Designing a minibinder against lysophosphatidic acid phosphatase 6

A glutamate stands out from the valines and isoleucine along one helix of acid phosphatase 6, lysophosphatidic, from Polypteridae. That helix and a neighboring strand form the site for a 94-residue minibinder. All structures and binding outcomes here are computed, with nothing measured.

Target sequence: MDRRPFASPTPHKIQLYCKKSHRRSQATIASGGPLQSSQIKWRGISWSTYSLRDAADVQFGERLRDVYIKKSNFLSPVFRSTEVYVRSTNIVRTIESAVCLLAGLFQQQQEGIVTVFTSEAETEVLYPNYKRCDHLKQMTRQRIVQASLLPEIAEDLKEMYKLLEIPEHEHISFIDIWDDMTSRKAHDLARPSCVHYLMKIIEKRAVETVYFAYEPSNSTSLQLCVGQLLSFLISNIENKLKDQDSLENLRKFHLYSVHDTTLMPFLMALDIFDMKWPPYGADVILELYEHRSSKEAFVKVSYLGKDQLVRGCSDIYCPLRDFKKALSSYVIDEVNYEEKCNQPVNAAN

Starting binder: MRLRIRIDIETSVREVVELLRELIRRAIERGQNPQFRVSQGGEEVPLGETPESAERDVNSEEFRRLLREAQERARRRGDPRANYFSIEYEVEID

The two are predicted to dock like this:
């Protein structure tokens, strides 16, 4: 399957775009209020990091323009709702990220209005939905606490409490510290000469905490985190292959503007997570290919511009049947999702 | 760069108001003056034309009441879009 056996792919590309949300940071600042100057070393900034990310999103869109418009003529240079589907979580920052990407991709050329589809937070499938799934909420909380007690994490966390002057009564994890530090751009904590080293340790332990909490060896955690999203994406691929004449299936490019908390369990489910917190503007691209003669479908997954070998696949051009088989333990339908989400988490762990 | 945007959302009155409030707040922070058009199932609901008046309106009980009334009219008609709202605006990027 080297070098794309198709001369003209049956074009259906699903892009999962990840934009780190500052909603946690804003909620933290609002809930804690403005801190006194002596108390702000680890908490609370109000600054416009999304302006910088907006420029990065436009630049990413311009790179997609090179690939999907200039080089391949896959998309029209003018935005058309018949070619492009745009979905975002119901957060202004992810909506703006999508819009900035589209501005770079189509350079302000649009046919009609650009519609961004969103859904209410309570039923959203584009992220692990703790409002909808109490079982996932409680299990994740317990796992984060357990991760924070693991010897190496606990030792480093104790040192962070000392260095960041975190009150001993506060119960925070490396995930909380990392979220606060990235929202601040680490300016206030970065003034010691060891700032780079501190950020590397904080990221490492935060990622380890998330990895432990989602426990990729246990299908239930990833099912409840991203199983509905996976089912949705696979269904879109299958529908594209079955009926290419329907209006929904005329669309060639699907943009999903989501969160790092979406991307991490998604990458874990594909067994392509690199144990690094997704950078701002991180992207996952799924490309659908169909062999012209055999009509066999293939999926290629890229993360941060690098082609990935997905779990259970022998090639970066993965046969759709193998791709679906690799994800079958995590895909979950609505009925089973609701059933599992209503199960209590045992207090014994 | 300038794009005409519509956010289509299936949600409650509360959530659409919260989203709109944040959009207005960010426009004010950026010194921009976009005009927002809000509708329920295609029925437009009035909103102030300046950032200041739009912020005042979105925080008012009158605005929430107008959205709920439009939603109730859609429900009485049996409109399947009774839980759908739109926010339309132009955005400047860079």

The binder's first strand pairs with the target backbone from Val114 to Glu120. Its first helix covers target Val92 and Ile95 and reaches that glutamate, Glu96, with Arg26 and Arg30.

The first design has valine in place of Ile9 and arginine in place of Glu15, and predicted binding is about the same. The smaller valine only grazes target Asn90 and Thr118, where isoleucine fits snugly. Arginine removes a negative charge near target Glu120 and hydrogen-bonds to the Asn90 backbone, but gives up the bond to target Ala121. Gains and losses may cancel, and the starting binder stays.

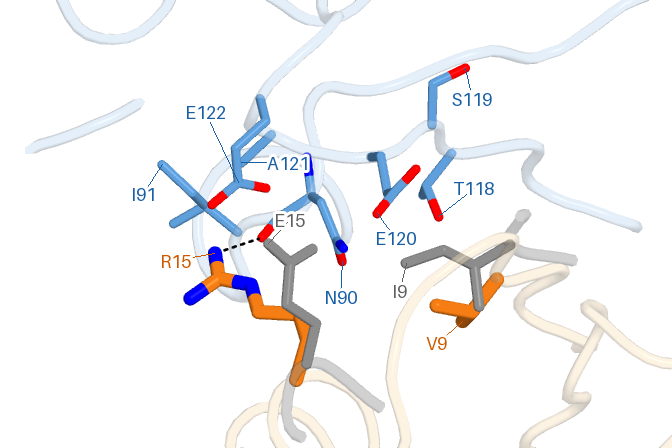
Arginine in place of Glu15 and valine in place of Ile9 near target Asn90, Thr118 and Glu120, with old side chains gray, new ones orange and target residues blue. Each close-up shows one of several predicted models, with close polar atoms joined by dashes; some don't hold up in repeat predictions, and the text doesn't count them.

Tyrosine in place of Ile5, with glutamate in place of Arg6, makes a poorer predicted binder. Tyrosine keeps isoleucine's contacts with target Val99 and Val114. Glutamate preserves the strand pairing but loses arginine's contact with target Ile113 and its hydrogen bond to Thr115. The binder shifts, perhaps because of the bulky ring, the lost contacts or both.

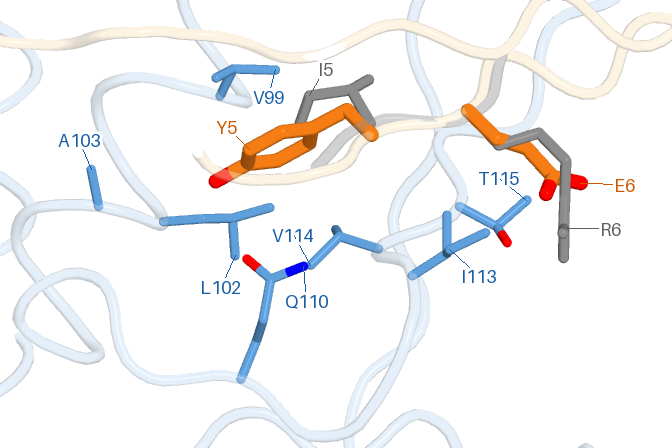
Tyrosine in place of Ile5 and glutamate in place of Arg6, with target Val99, Ile113, Val114 and Thr115.

With asparagine in place of Ile5 and isoleucine in place of Leu23, predicted binding is weaker than for the starting binder. Position 23 still meets target Val92, but the binder moves and asparagine only brushes target Val99 and Val114. A small polar group probably suits this greasy patch less well than isoleucine.

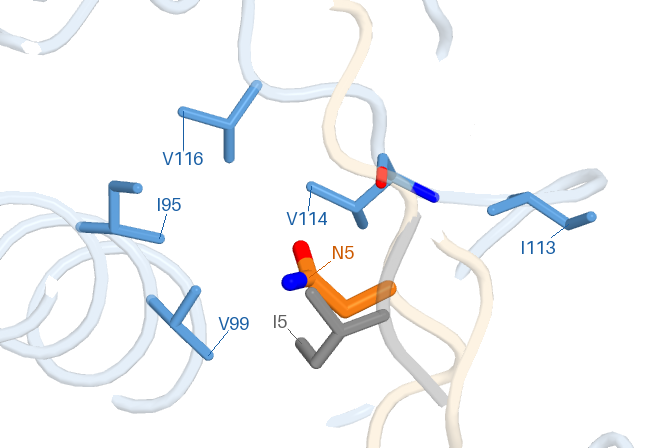
Asparagine in place of Ile5 near target Ile95, Val99 and Val114, with the old binder overlaid on the new pose.

Putting glutamine in place of Ile7, phenylalanine in place of Leu19 and alanine in place of Arg26 is expected to hurt. In a shifted pose, glutamine keeps contact with target Ile95 and adds hydrogen bonds to Asn90 and Thr118, while phenylalanine extends leucine's coverage to target Asn90 and Ile91. Alanine, however, loses the salt bridge to target Glu96 and the contact with Val92, which may outweigh those additions.

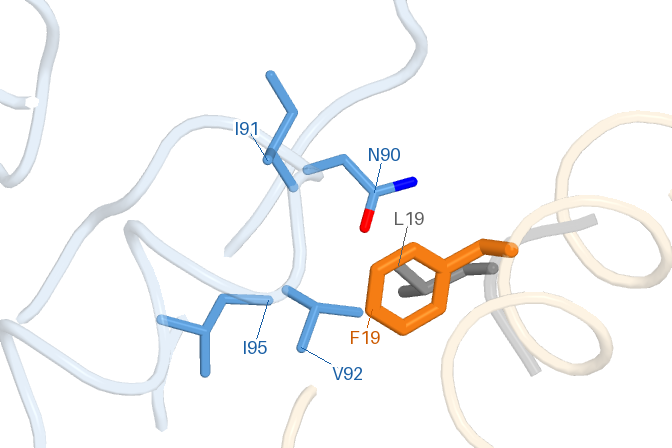
Phenylalanine in place of Leu19 near target Asn90, Ile91, Val92 and Ile95, with the old binder overlaid on the new pose.

The next design has glutamine in place of both Arg6 and Arg30, plus alanine in place of Tyr89, and is a poorer predicted binder. Gln6 retains arginine's contacts, but Gln30 lets go of target Tyr50 and Glu96, and the binder settles differently. Tyr89 hardly reaches the target, so any cost of removing it may lie within the binder's own fold.

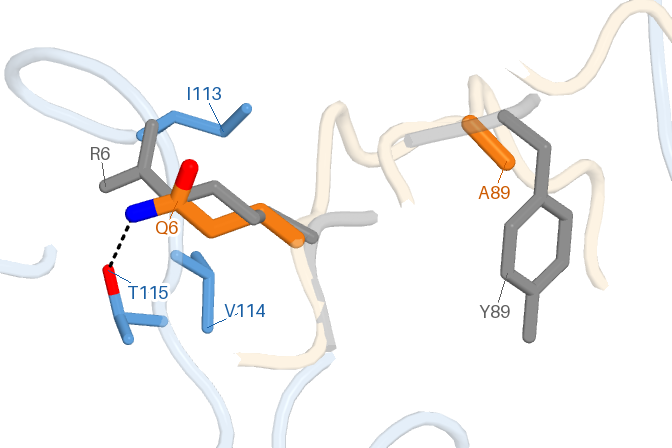
Glutamine in place of Arg6 and alanine in place of Tyr89, with target Ile113, Val114 and Thr115 and the old binder overlaid on the new pose.

Predicted binding is far weaker with tyrosine in place of Arg6 and glutamate in place of Ile7. The complex cannot be modelled reliably, so there are no new contacts to read. Plausibly, a charge is costly where isoleucine rests on target Ile95, and tyrosine may not reproduce arginine's hydrogen bond to target Thr115.

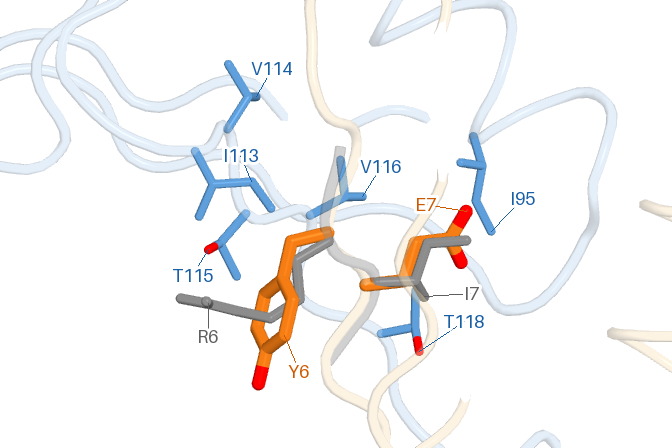
Tyrosine in place of Arg6 and glutamate in place of Ile7, overlaid on the earlier pose beside target Ile95, Ile113 and Thr115.

Arginine in place of Glu15, glutamine in place of Glu22 and aspartate in place of Val91 together give a better predicted binder. Arg15 hydrogen-bonds to target Asn90 and removes the like-charge pairing with Glu120. Gln22 touches target Val92 as before. Asp91 lies against target Val99, which valine only skims, and forms a salt bridge with target Arg53. Better charge matching is a reasonable explanation, but Arg15 brings no net gain alongside Val9 in the first design, and no single mutation can take the credit. This becomes the best design so far, carrying all three forward.

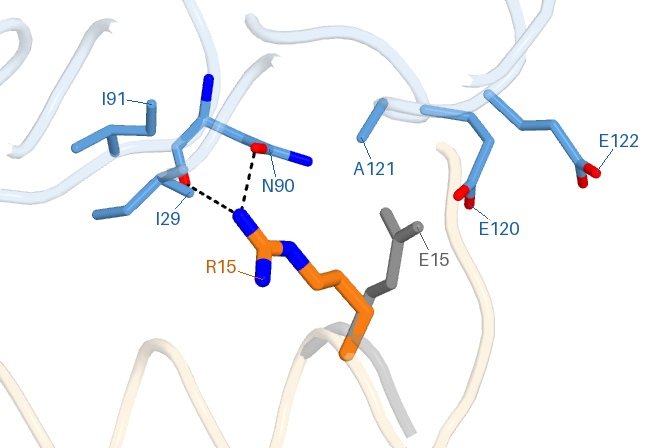
Arginine in place of Glu15, with target Asn90, Glu120 and Ala121.

On that background, asparagine in place of Asp8 and valine in place of Ile9 make predicted binding stronger. Asn8 keeps aspartate's backbone bonds to target Val116 and Thr118 and its contact with Phe117, while Val9 draws back from target Asn90 and Thr118. Binder Glu10 now rests against target Ser119 and Glu120. Shedding a charge beside the aromatic ring may help, though the contacts do not clearly explain the gain. Both mutations join the best design so far.

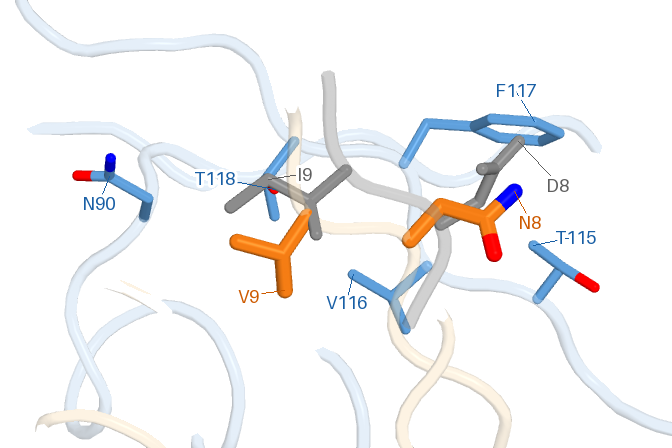
Asparagine in place of Asp8 and valine in place of Ile9, with target Asn90, Val116, Phe117 and Thr118.

Valine in place of Thr11 and threonine in place of Asp57 leave predicted binding essentially unchanged. Valine meets target Glu120 more fully than threonine does, but binder Ser12 loses its hydrogen bond to that residue. Position 57 has no lasting contact with the target either way. Neither mutation is kept.

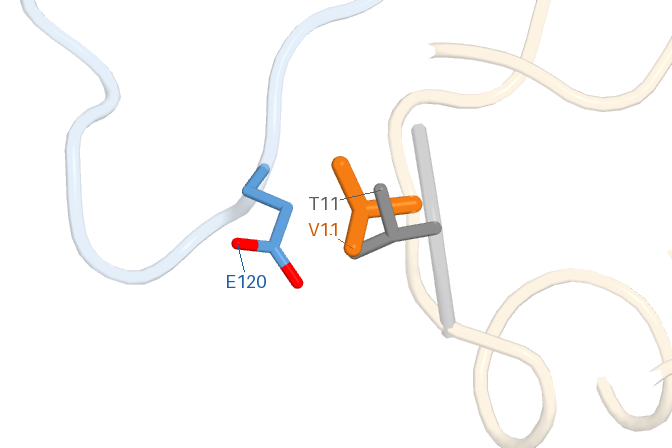
Valine in place of Thr11 beside target Glu120.

A design with glutamine in place of Asn8, serine in place of Gln22 and glutamate in place of Asp91 is a poorer predicted binder than the best design so far. Gln8 keeps the strand pairing and adds contact with target Thr115, and Ser22 still touches target Val92. The longer acid at position 91 comes close to target Glu96, making repulsion a plausible cause.

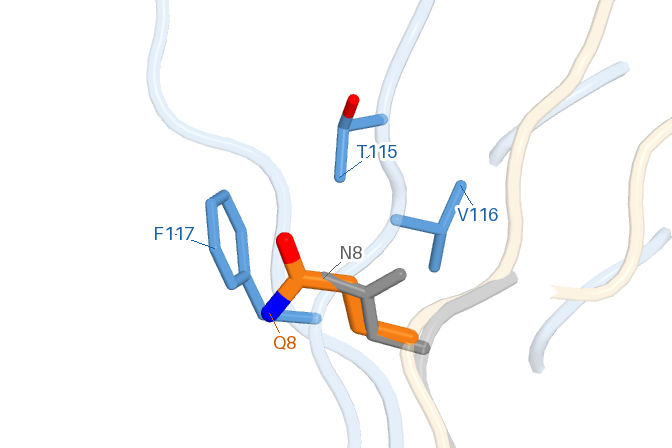
Glutamine in place of Asn8, with target Thr115, Val116 and Phe117.

Arginine in place of Met1, valine in place of Glu10 and methionine in place of Arg26 are together expected to hurt badly. Arg1 keeps target Gln108 but loses Ala103 and Gln107. Val10 gives up the packing along target Ser119 and Glu120 and the hydrogen bond there. Met26 still covers target Val92 and Glu96 but cannot form the salt bridge. These scattered losses probably add up.

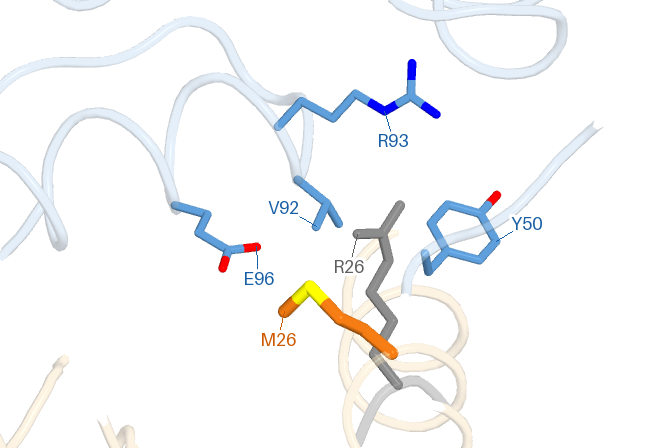
Methionine in place of Arg26, with target Tyr50, Val92, Arg93 and Glu96.

With aspartate in place of Glu10, lysine in place of Leu19 and tryptophan in place of Arg26, predicted binding is much weaker. Asp10 puts its charge near target Glu120 without glutamate's hydrogen bond. Lysine abandons leucine's hydrophobic patch of target Ile91, Val92 and Ile95, and tryptophan finds no stable partner to replace the Glu96 salt bridge. The binder shifts and loses a backbone bond to target Val116, suggesting that both helix and strand are disturbed.

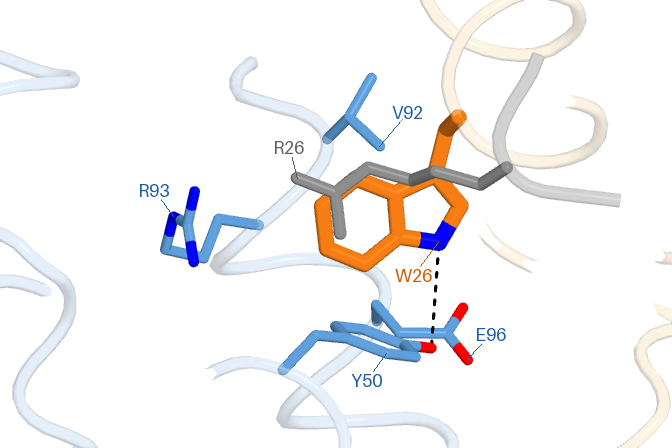
Tryptophan in place of Arg26, with target Tyr50, Val92, Arg93 and Glu96.

Phenylalanine in place of both Arg6 and Asn8, with leucine in place of Arg15, yields a far poorer predicted binder. The strands stay paired and the rings lie on target Ile113, Thr115 and Phe117, but hydrogen bonds to the target's Thr115 and Thr118 side chains and Asn90 backbone disappear. Nonpolar bulk seems a poor substitute for them.

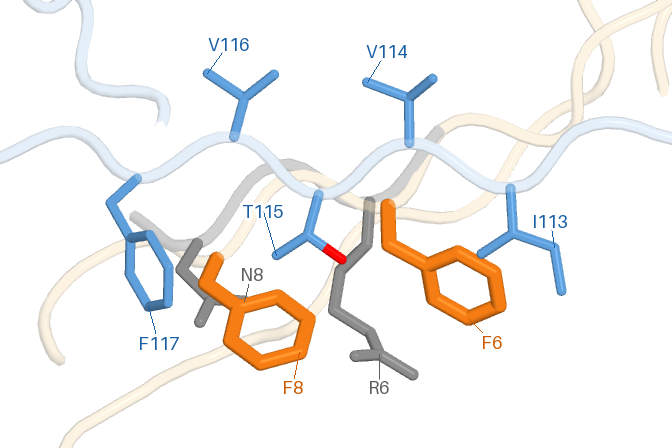
Phenylalanine in place of Arg6 and Asn8, with target Ile113, Thr115 and Phe117.

The best design overall carries Asn8, Val9, Arg15, Gln22 and Asp91. It is a far better predicted binder than the start, with a confidently modelled interface.

Final binder: MRLRIRINVETSVRRVVELLRQLIRRAIERGQNPQFRVSQGGEEVPLGETPESAERDVNSEEFRRLLREAQERARRRGDPRANYFSIEYEDEID

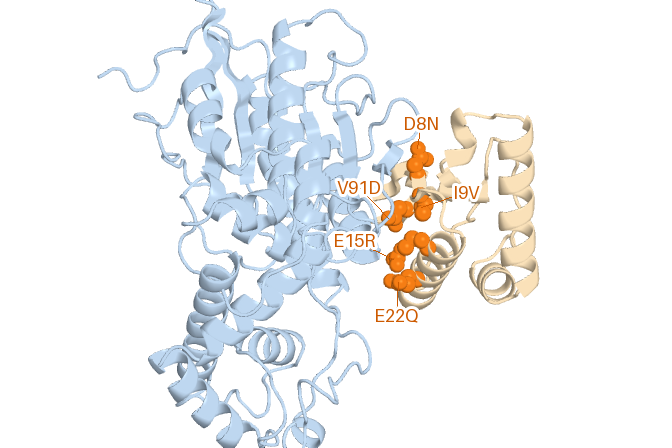
The whole final complex, with the target pale blue, the binder pale orange and side chains that differ from the start as orange spheres.

The predictions favor a binder strand paired with target Val114, Val116 and Thr118. Binder Met1, Leu3, Ile5 and Ile7 supply nonpolar side chains along target Ala103, Val99 and Ile95, while Arg6, Asn8 and Glu10 make the other face polar. On the binder helix, they favor Arg15 by target Asn90, Leu19 on the patch around target Val92, and Arg26 and Arg30 paired with target Glu96. At binder position 91, aspartate appears preferable to glutamate, although its bridge to target Arg53 is absent from the final model.

Because the mutations come in groups, these preferences are inferences. The predictions argue against polar or charged replacements at binder positions 5, 7 and 19, aromatic rings at 6 and 8, acids that crowd target Glu96 or Glu120, and removing either arginine that reaches target Glu96.